# Fitting a minibinder to the loops of a Rieske protein

How do you grip a surface made largely of loops and studded with prolines? A proline ring offers a small nonpolar patch but no amide hydrogen, and between these rings lie exposed backbone, polar side chains and a few charges. A binder has to reconcile all of them on one face. That is the problem posed by our site, on a Rieske (2Fe-2S) protein from Planctomycetota.

Here is the target: MFLRPRRATKSGAMEMVAPYRVNELRPDSEGNWPPPFNFGGKPCMVVVTPDGEVLAFNAICTHLDCTVLYRPGESDIFCPCHNGVYDLHGRNISGPPPRPLEQYKVTLRGTPGQEEIIVSRSS

And here is our starting binder, a helical protein of 88 residues: QSRRARRRRRARRAARQMLRLLERYGSRLTANERFYQFYTIIAREFRHAPPSALAALARRLVALYRRSPEAFRRQSYDLLERAARANQ

This is the structural model for those sequences.
Amino acid sequence: MFLRPRRATKSGAMEMVAPYRVNELRPDSEGNWPPPFNFGGKPCMVVVTPDGEVLAFNAICTHLDCTVLYRPGESDIFCPCHNGVYDLHGRNISGPPPRPLEQYKVTLRGTPGQEEIIVSRSS
Amino acid sequence: QSRRARRRRRARRAARQMLRLLERYGSRLTANERFYQFYTIIAREFRHAPPSALAALARRLVALYRRSPEAFRRQSYDLLERAARANQ
């Protein structure tokens, strides 16, 4: 059973607990990074920078409606439809994307190494 | 019964979205890339399904397309509808 709060709290615009914890931010047995989850009708992806920062983005490419994916081996975020590339901070760095990915705010809660990941809309 | 009808409509919508995606980008995408595109579509349409069930379904759809694009066109709706029923 999956339970995902989809409503914003009174203190923020929209907030949700991700369906995985920090210790699950790794490729699965088939090499797939945790796929984007539905946040406010949009796919939300979570990545970890080399410095250990947990960041969240709208996974819809800013060029067209393709879903971007995190490529751990390349340390980037890739849109396969027209070979768009973003860095791990969501900045567009190569190809057609005209602007950065929309970034969501991340709050980590609970036991270090096993934190819940709370995503909310910035500003 | 209205739940069953809603499930069929969602499966049909998901299949159509995937077919449009594949018509525009299919030859450009690897199997792994197709997985994420398909997963995003089914996660939106089947919002209450467990992530593991969504991942398994996306993998089956990738395998179906790998068999052939024609097989996907003919069989994707039924695969989606049966999987959605099995998780109800």

Every structure and binding effect we discuss is computed, and none is measured. Each mutant is built from, and compared with, the best design so far, which we call the template.

## 1. A55R

The computed verdict on A55R: probably a better binder. Ala55, in the binder's third helix, makes no steady contact. Arginine reaches far enough to form a salt bridge with the target's Asp28 and to rest against its Pro35. A charged tip on a long hydrocarbon stem plausibly suits an acid next to a proline. This mutant becomes the template.

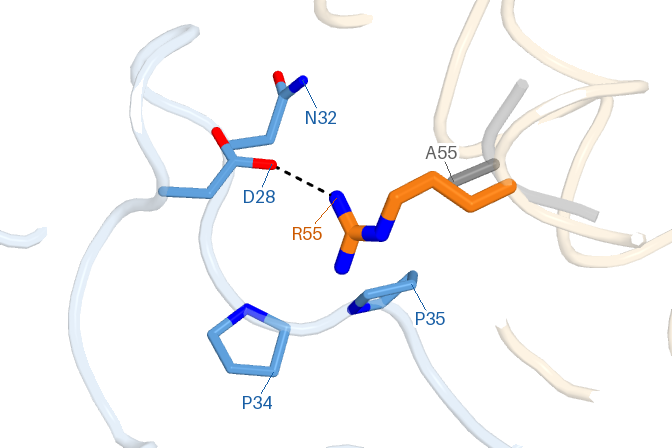
A55R near the target's Asp28 and Pro35, with the old side chain in gray, the new one in orange and target residues in blue. Only one of the repeated predictions is pictured each time, with dashes for its possible hydrogen bonds; the description keeps to bonds found in a majority of the models.

## 2. Y25H

Due to Y25H, the predicted interaction is undermined. Tyr25, in the binder's first helix, lies across the target's Cys66, Cys81 and His82. Histidine adds a hydrogen bond to the Cys81 backbone but gives up Cys66. Apparently the bond does not make up for a smaller, more polar ring, and we keep tyrosine.

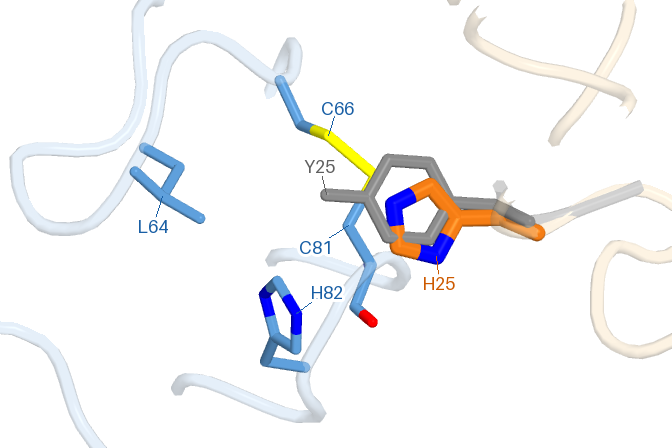
Y25H beside the target's Cys66, Cys81 and His82.

## 3. L21M/Y25F

For L21M/Y25F, computed affinity declines from the template. Phenylalanine keeps all three of tyrosine's partners, while methionine, nearby in the first helix, loses leucine's faint contact with the target's Cys66. So small a difference hardly explains the result, and we cannot tell which replacement is responsible. Neither is kept.

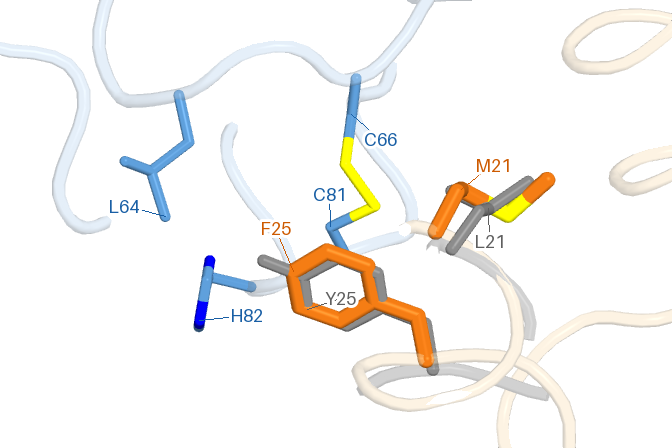
L21M/Y25F near the target's Cys66, Cys81 and His82.

## 4. R44Q/R55A/R67K

Our calculations indicate that R44Q/R55A/R67K disfavors complex formation. In the binder's second helix, position 44 trades a brush with the target's Gly41 for packing against Lys42. Position 67 makes no steady contact either way. Ala55 gives up the target's Asp28 and Pro35, undoing our earlier gain, which likely contributes. The binder's Thr40 also loses its hydrogen bond to the target's Thr67. The template stands.

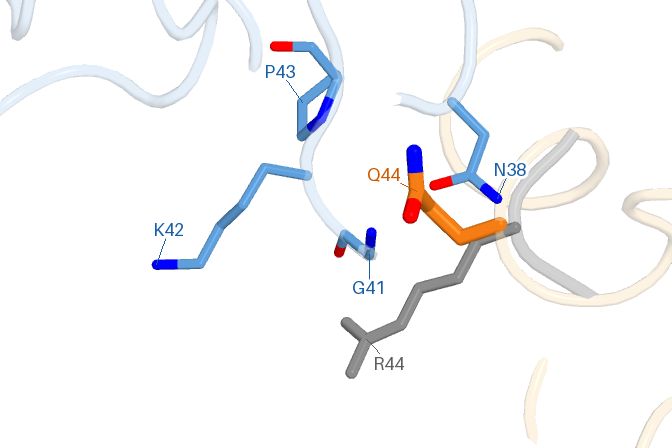
R44Q among the target's Asn38, Gly41, Lys42 and Pro43.

## 5. R28V/F35R/R59Y

With R28V/F35R/R59Y, the modelled complex seems far more loosely bound. In the template, Arg28 donates a hydrogen bond to the backbone of the target's Cys81, Phe35 covers the target's Asn32 and Pro35, and Arg59 leans on its Glu30. The mutant changes a contact on each helix and has no reliable placement, so we cannot examine its new contacts or divide the blame. We set it aside.

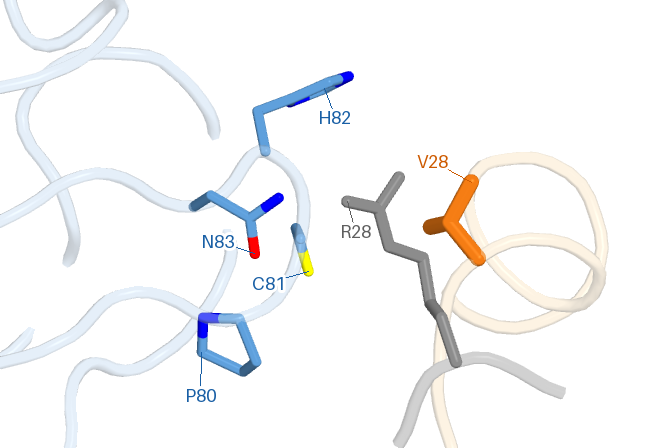
R28V near the target's Pro80, Cys81 and His82.

## 6. R44I/R47P

Under R44I/R47P, predicted affinity moves upward. Arg44 only grazes the target's Gly41, whereas isoleucine nestles against Asn38, Gly41, Lys42 and Pro43. The binder's backbone at positions 43 and 44 also forms hydrogen bonds with that Asn38. Position 47, in the following loop, merely brushes Asn38 before and after. A compact nonpolar group may suit this patch better than a positive charge beside a lysine, though proline could help by stiffening the loop. Both replacements enter the template.

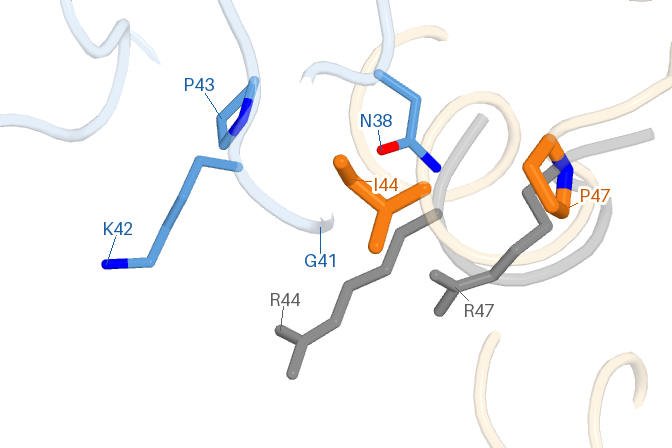
R44I/R47P beside the target's Asn38, Gly41, Lys42 and Pro43.

## 7. Y25H

The computed verdict on Y25H in this template: probably a much worse binder. This time histidine holds the target's Cys66 and Cys81 but loses His82, and the binder's Thr40 loses its hydrogen bond. In both backgrounds, then, histidine covers only part of what tyrosine covers, which suggests that the patch needs the larger ring. Tyrosine stays.

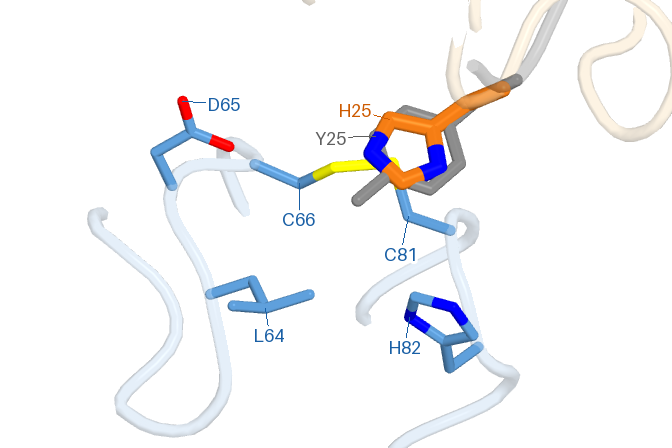
Y25H near the target's Cys66, Cys81 and His82.

## 8. Y25V/I44E

Due to Y25V/I44E, the predicted interaction is severely undermined. Of tyrosine's partners on the target, valine retains only Cys81. Glutamate just skims the target's Asn38 and Gly41, makes no salt bridge with Lys42, and the backbone hydrogen bonds to Asn38 disappear. Two packed patches thin out together, and either could account for the loss. We keep neither replacement.

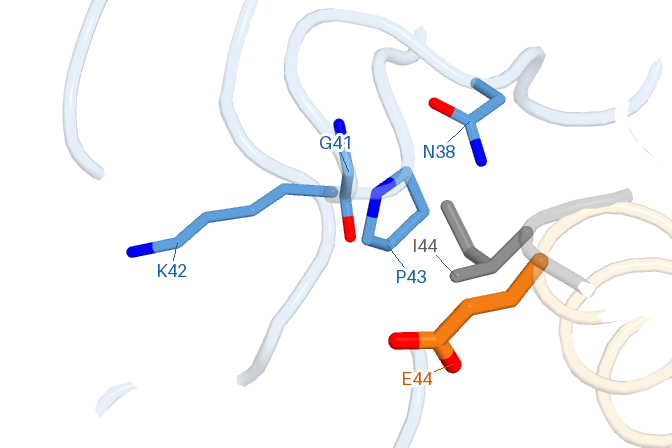
I44E near the target's Asn38, Gly41, Lys42 and Pro43.

## 9. T40I/I44A/R55M

For T40I/I44A/R55M, computed affinity falls far below the template. Thr40, in the binder's second helix, normally packs against the target's Pro43 and Thr67 and forms a hydrogen bond with the latter. This mutant removes that hydroxyl, trims Ile44 to a methyl group and takes the charge from Arg55, by now only lightly touching the target's Asp28. No dependable binding arrangement emerges, so the causes remain tangled. The template is unchanged.

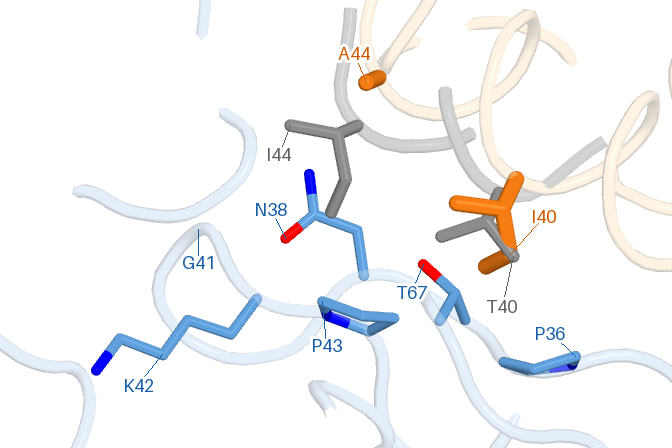
T40I/I44A near the target's Asn38, Pro43 and Thr67.

## 10. L29F/T40I

Our calculations indicate that L29F/T40I strongly disfavors complex formation. Phenylalanine, in the loop after the binder's first helix, keeps the target's Pro80 and adds Cys81. Ile40 adds the target's Pro36 and Phe37 but cannot form the hydrogen bond to Thr67. Meanwhile the binder's Ile44 loses the target's Pro43 and its backbone bond to Asn38. Both new side chains touch more, yet their bulk may disturb the neighbors. We discard the pair.

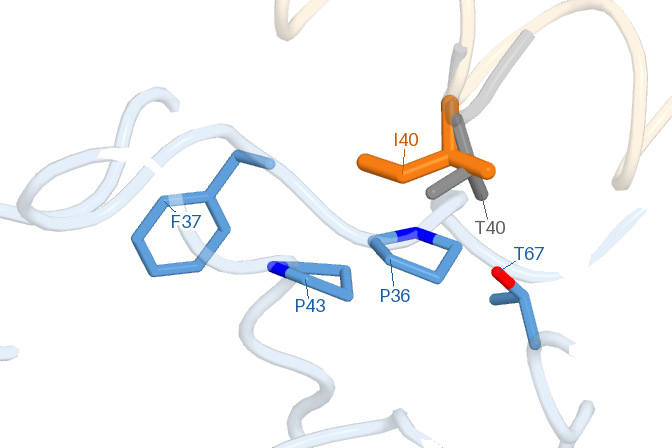
T40I among the target's Pro36, Phe37, Pro43 and Thr67.

## 11. E33A/I44F

With E33A/I44F, the modelled complex seems much more loosely bound. Ala33, in the second helix, still touches the target's Pro80, and Phe44 packs against the same residues as isoleucine. But the whole binder shifts: its Arg28 lets go of the target's Cys81, and its Leu29 slides from Pro80 to Cys81. Perhaps the large ring levers it out of place, although the shortened side chain at 33 could also matter. Neither replacement is kept.

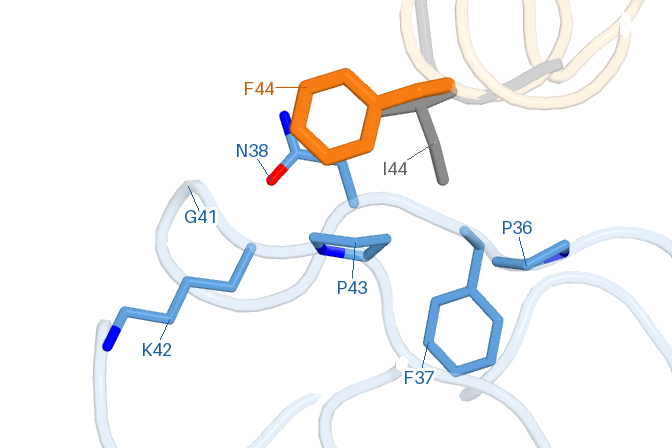
I44F near the target's Asn38, Gly41, Lys42 and Pro43, with the old binder laid onto the new pose.

## 12. L21I/E33R

Under L21I/E33R, predicted affinity moves sharply downward. Ile21 packs more fully against the target's Cys66 than leucine does. Arg33 keeps the target's Pro80 and adds Phe78, but brings a positive charge close to the target's Arg71. The binder's Tyr36 also rearranges, losing its hydrogen bond to the backbone of the target's Trp33 and finding one to Val68. Repulsion is a plausible cause, though it is not tested alone. The template stands.

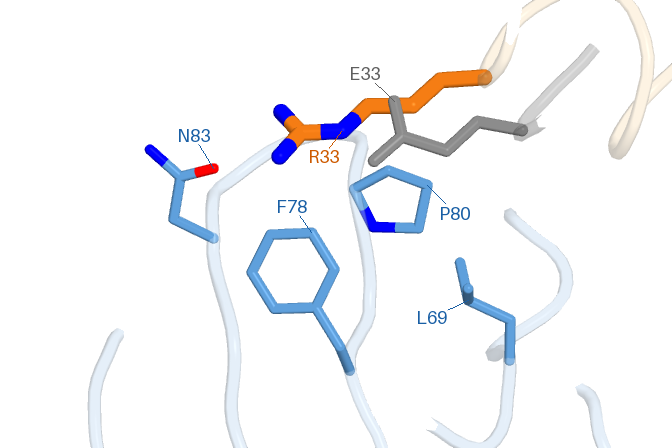
E33R beside the target's Leu69, Phe78 and Pro80.

## 13. L29M/Y36V/Y39H

The computed verdict on L29M/Y36V/Y39H: probably a better binder. Methionine takes over leucine's contact with the target's Pro80. In the second helix, Tyr36 touches the target's Asn32, Pro35 and Leu69 and bonds to the Trp33 backbone; valine gives up that bond and sits against Pro36, Thr67 and Leu69. His39 stays on the target's Pro35, as tyrosine does, and adds a hydrogen bond to the Pro36 backbone.

Elsewhere, the binder's Phe35 picks up the target's Pro35, while its Ile44 loses the backbone bond to Asn38. Smaller side chains may let the helix settle more comfortably, but no single replacement can claim the gain. All three enter the template.

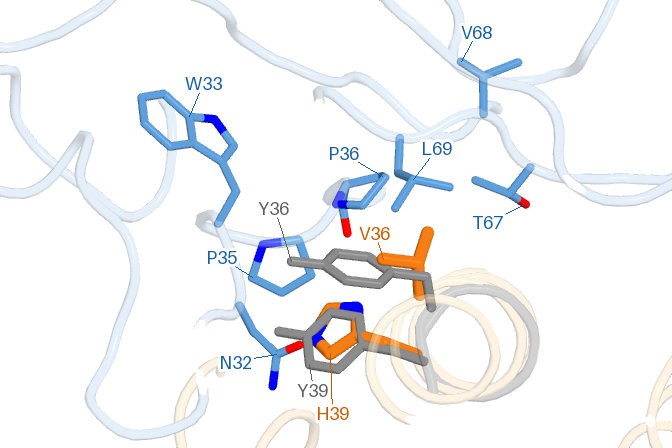
Y36V/Y39H near the target's Pro35, Pro36, Thr67 and Leu69.

## 14. F35I

Due to F35I, the predicted interaction is undermined. The binder's Phe35 rests on the target's Asn32 and Pro35, while isoleucine finds no steady partner. Since this is the only replacement, we can reasonably infer that the position benefits from the reach and flat face of an aromatic ring. Phenylalanine stays.

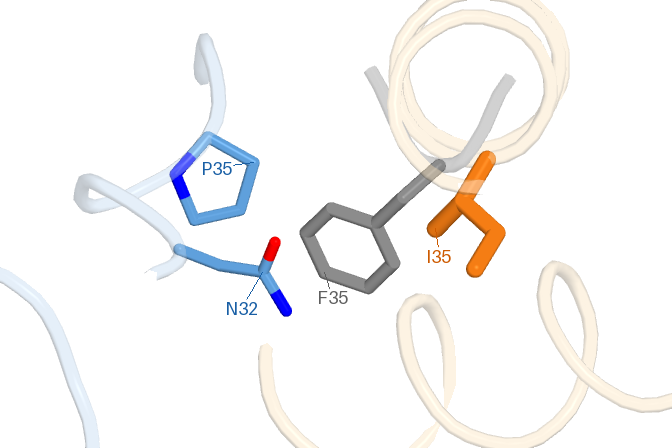
F35I beside the target's Asn32 and Pro35.

## 15. N32H

For N32H, computed affinity shows no real departure from the template. The binder's Asn32, early in the second helix, only grazes the target's Gly31 and Asn32. Histidine packs against the target's Asn32 and forms a hydrogen bond with it, but the binder's Phe35 loses that same partner, and its Arg55 loses the target's Pro35. Gains and losses may simply cancel, and we keep the template.

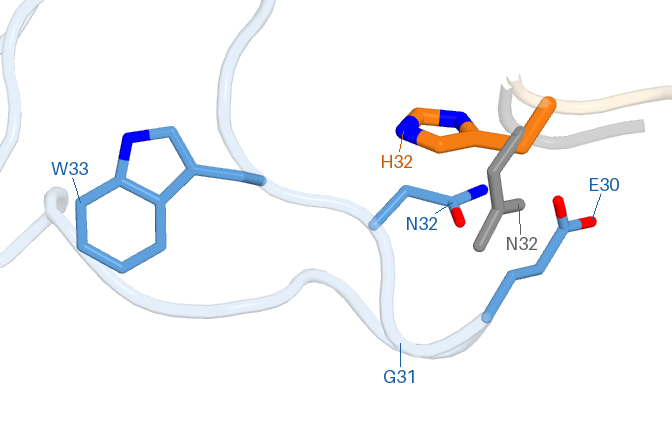
N32H near the target's Gly31 and Asn32.

## 16. F35Y/Q37S/T40Y

Our calculations indicate that F35Y/Q37S/T40Y strongly disfavors complex formation. In the template, Gln37 and Thr40 both hold the target's Thr67, bonding to its backbone and side chain respectively. Serine may be too short for the first job and tyrosine too bulky for the second, while position 35 only gains a hydroxyl. The mutant cannot be placed with confidence, so this remains conjecture, and we leave it behind.

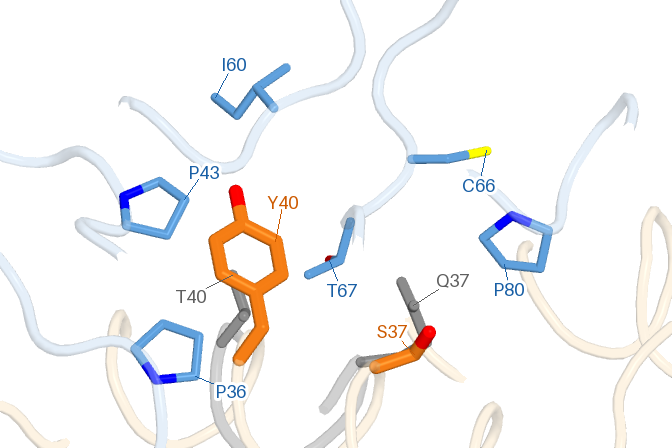
Q37S/T40Y near the target's Pro43, Cys66 and Thr67.

## 17. Y25F/E33D/F35Y

With Y25F/E33D/F35Y, the modelled complex seems about as tightly bound. Both aromatic positions keep their partners, and Asp33 retains the target's Pro80 while losing Leu69. It appears that the rings at 25 and 35 matter more than a hydroxyl on either. That also casts some suspicion on L21M in the third mutant, although the background differs. The template is unchanged.

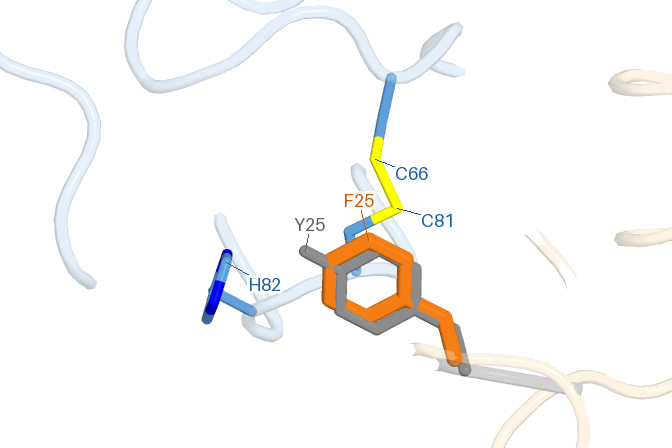
Y25F against the target's Cys66, Cys81 and His82.

## 18. M29V

Under M29V, predicted affinity moves far downward. Methionine packs against the target's Pro80, which valine scarcely reaches. The effect spreads: the binder's Arg28 loses its hydrogen bond to the target's Cys81 backbone, and its Gln37 loses Thr67 altogether. A short, branched side chain seems unable to support this loop as leucine or methionine does. We keep methionine.

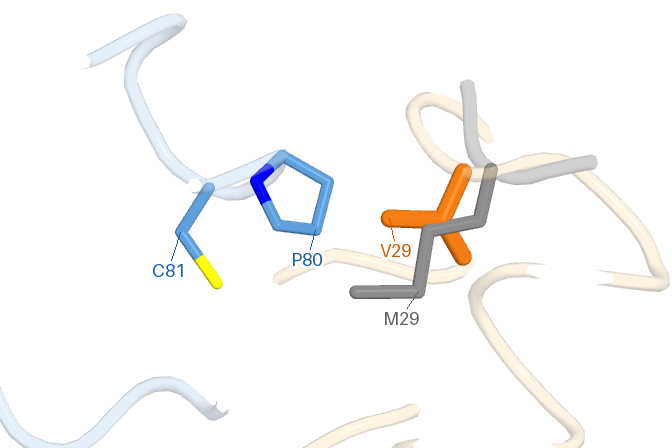
M29V beside the target's Pro80 and Cys81.

## 19. R34L/V36M

The computed verdict on R34L/V36M: probably a neutral change. The binder's position 34 has no steady contact before or after. Met36 keeps the target's Leu69 and exchanges Pro36 and Thr67 for Asn32, Trp33 and Pro35. This stretch seems to offer more than one way to seat a nonpolar side chain. The template stands.

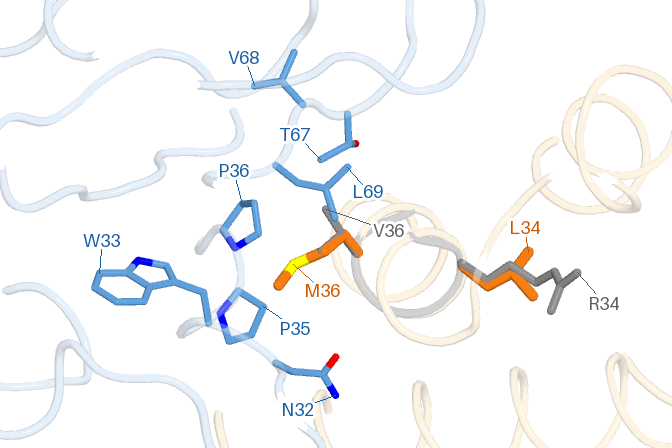
R34L/V36M with the target's Asn32, Trp33, Pro35, Pro36, Thr67 and Leu69.

## What the predictions favor

Our best design is the thirteenth mutant, which carries L29M/Y36V/Y39H/R44I/R47P/A55R. It is predicted to bind far better than the starting design, and its interface is modelled with confidence.

Here is its sequence: QSRRARRRRRARRAARQMLRLLERYGSRMTANERFVQFHTIIAIEFPHAPPSALRALARRLVALYRRSPEAFRRQSYDLLERAARANQ

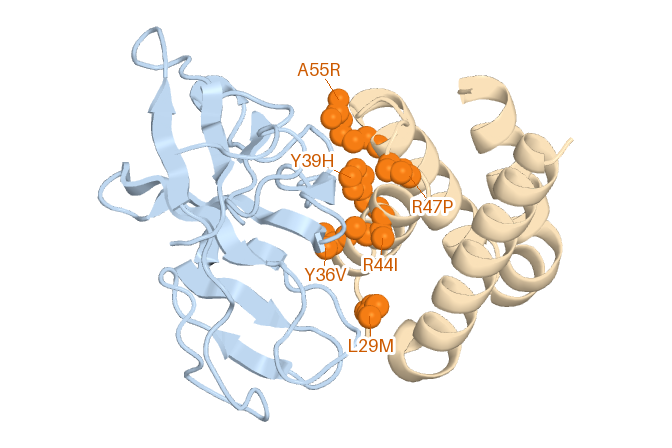
The final complex, with the target in pale blue, the binder in pale orange and side chains that differ from the start as orange spheres.

So what does this target want? The predictions favor aromatic rings at the binder's positions 25 and 35, the first over the target's Cys66, Cys81 and His82, the second over its Asn32 and Pro35. They favor nonpolar side chains of the right shape between and beyond them: methionine or leucine at 29 to reach the target's Pro80, valine or methionine at 36 against its Leu69, and isoleucine at 44 beside its Lys42 and Pro43.

Polar contacts surround that packing. The binder's Arg28 and His39 bond to the target's backbone, and its Gln37 and Thr40 hold the target's Thr67, although none of these is tested alone. Arginines at 55 and 59 face the target's Asp28, with Arg59 making the final salt bridge and Arg55 resting on the target's Pro35.

The clearest things to avoid are histidine at 25, valine at 29 and isoleucine at 35. Combined replacements also warn against extra bulk at 40, a charge or large ring at 44, and a positive charge at 33 near the target's Arg71. In these predictions, a new contact is most promising when it leaves the rest of the interface well seated.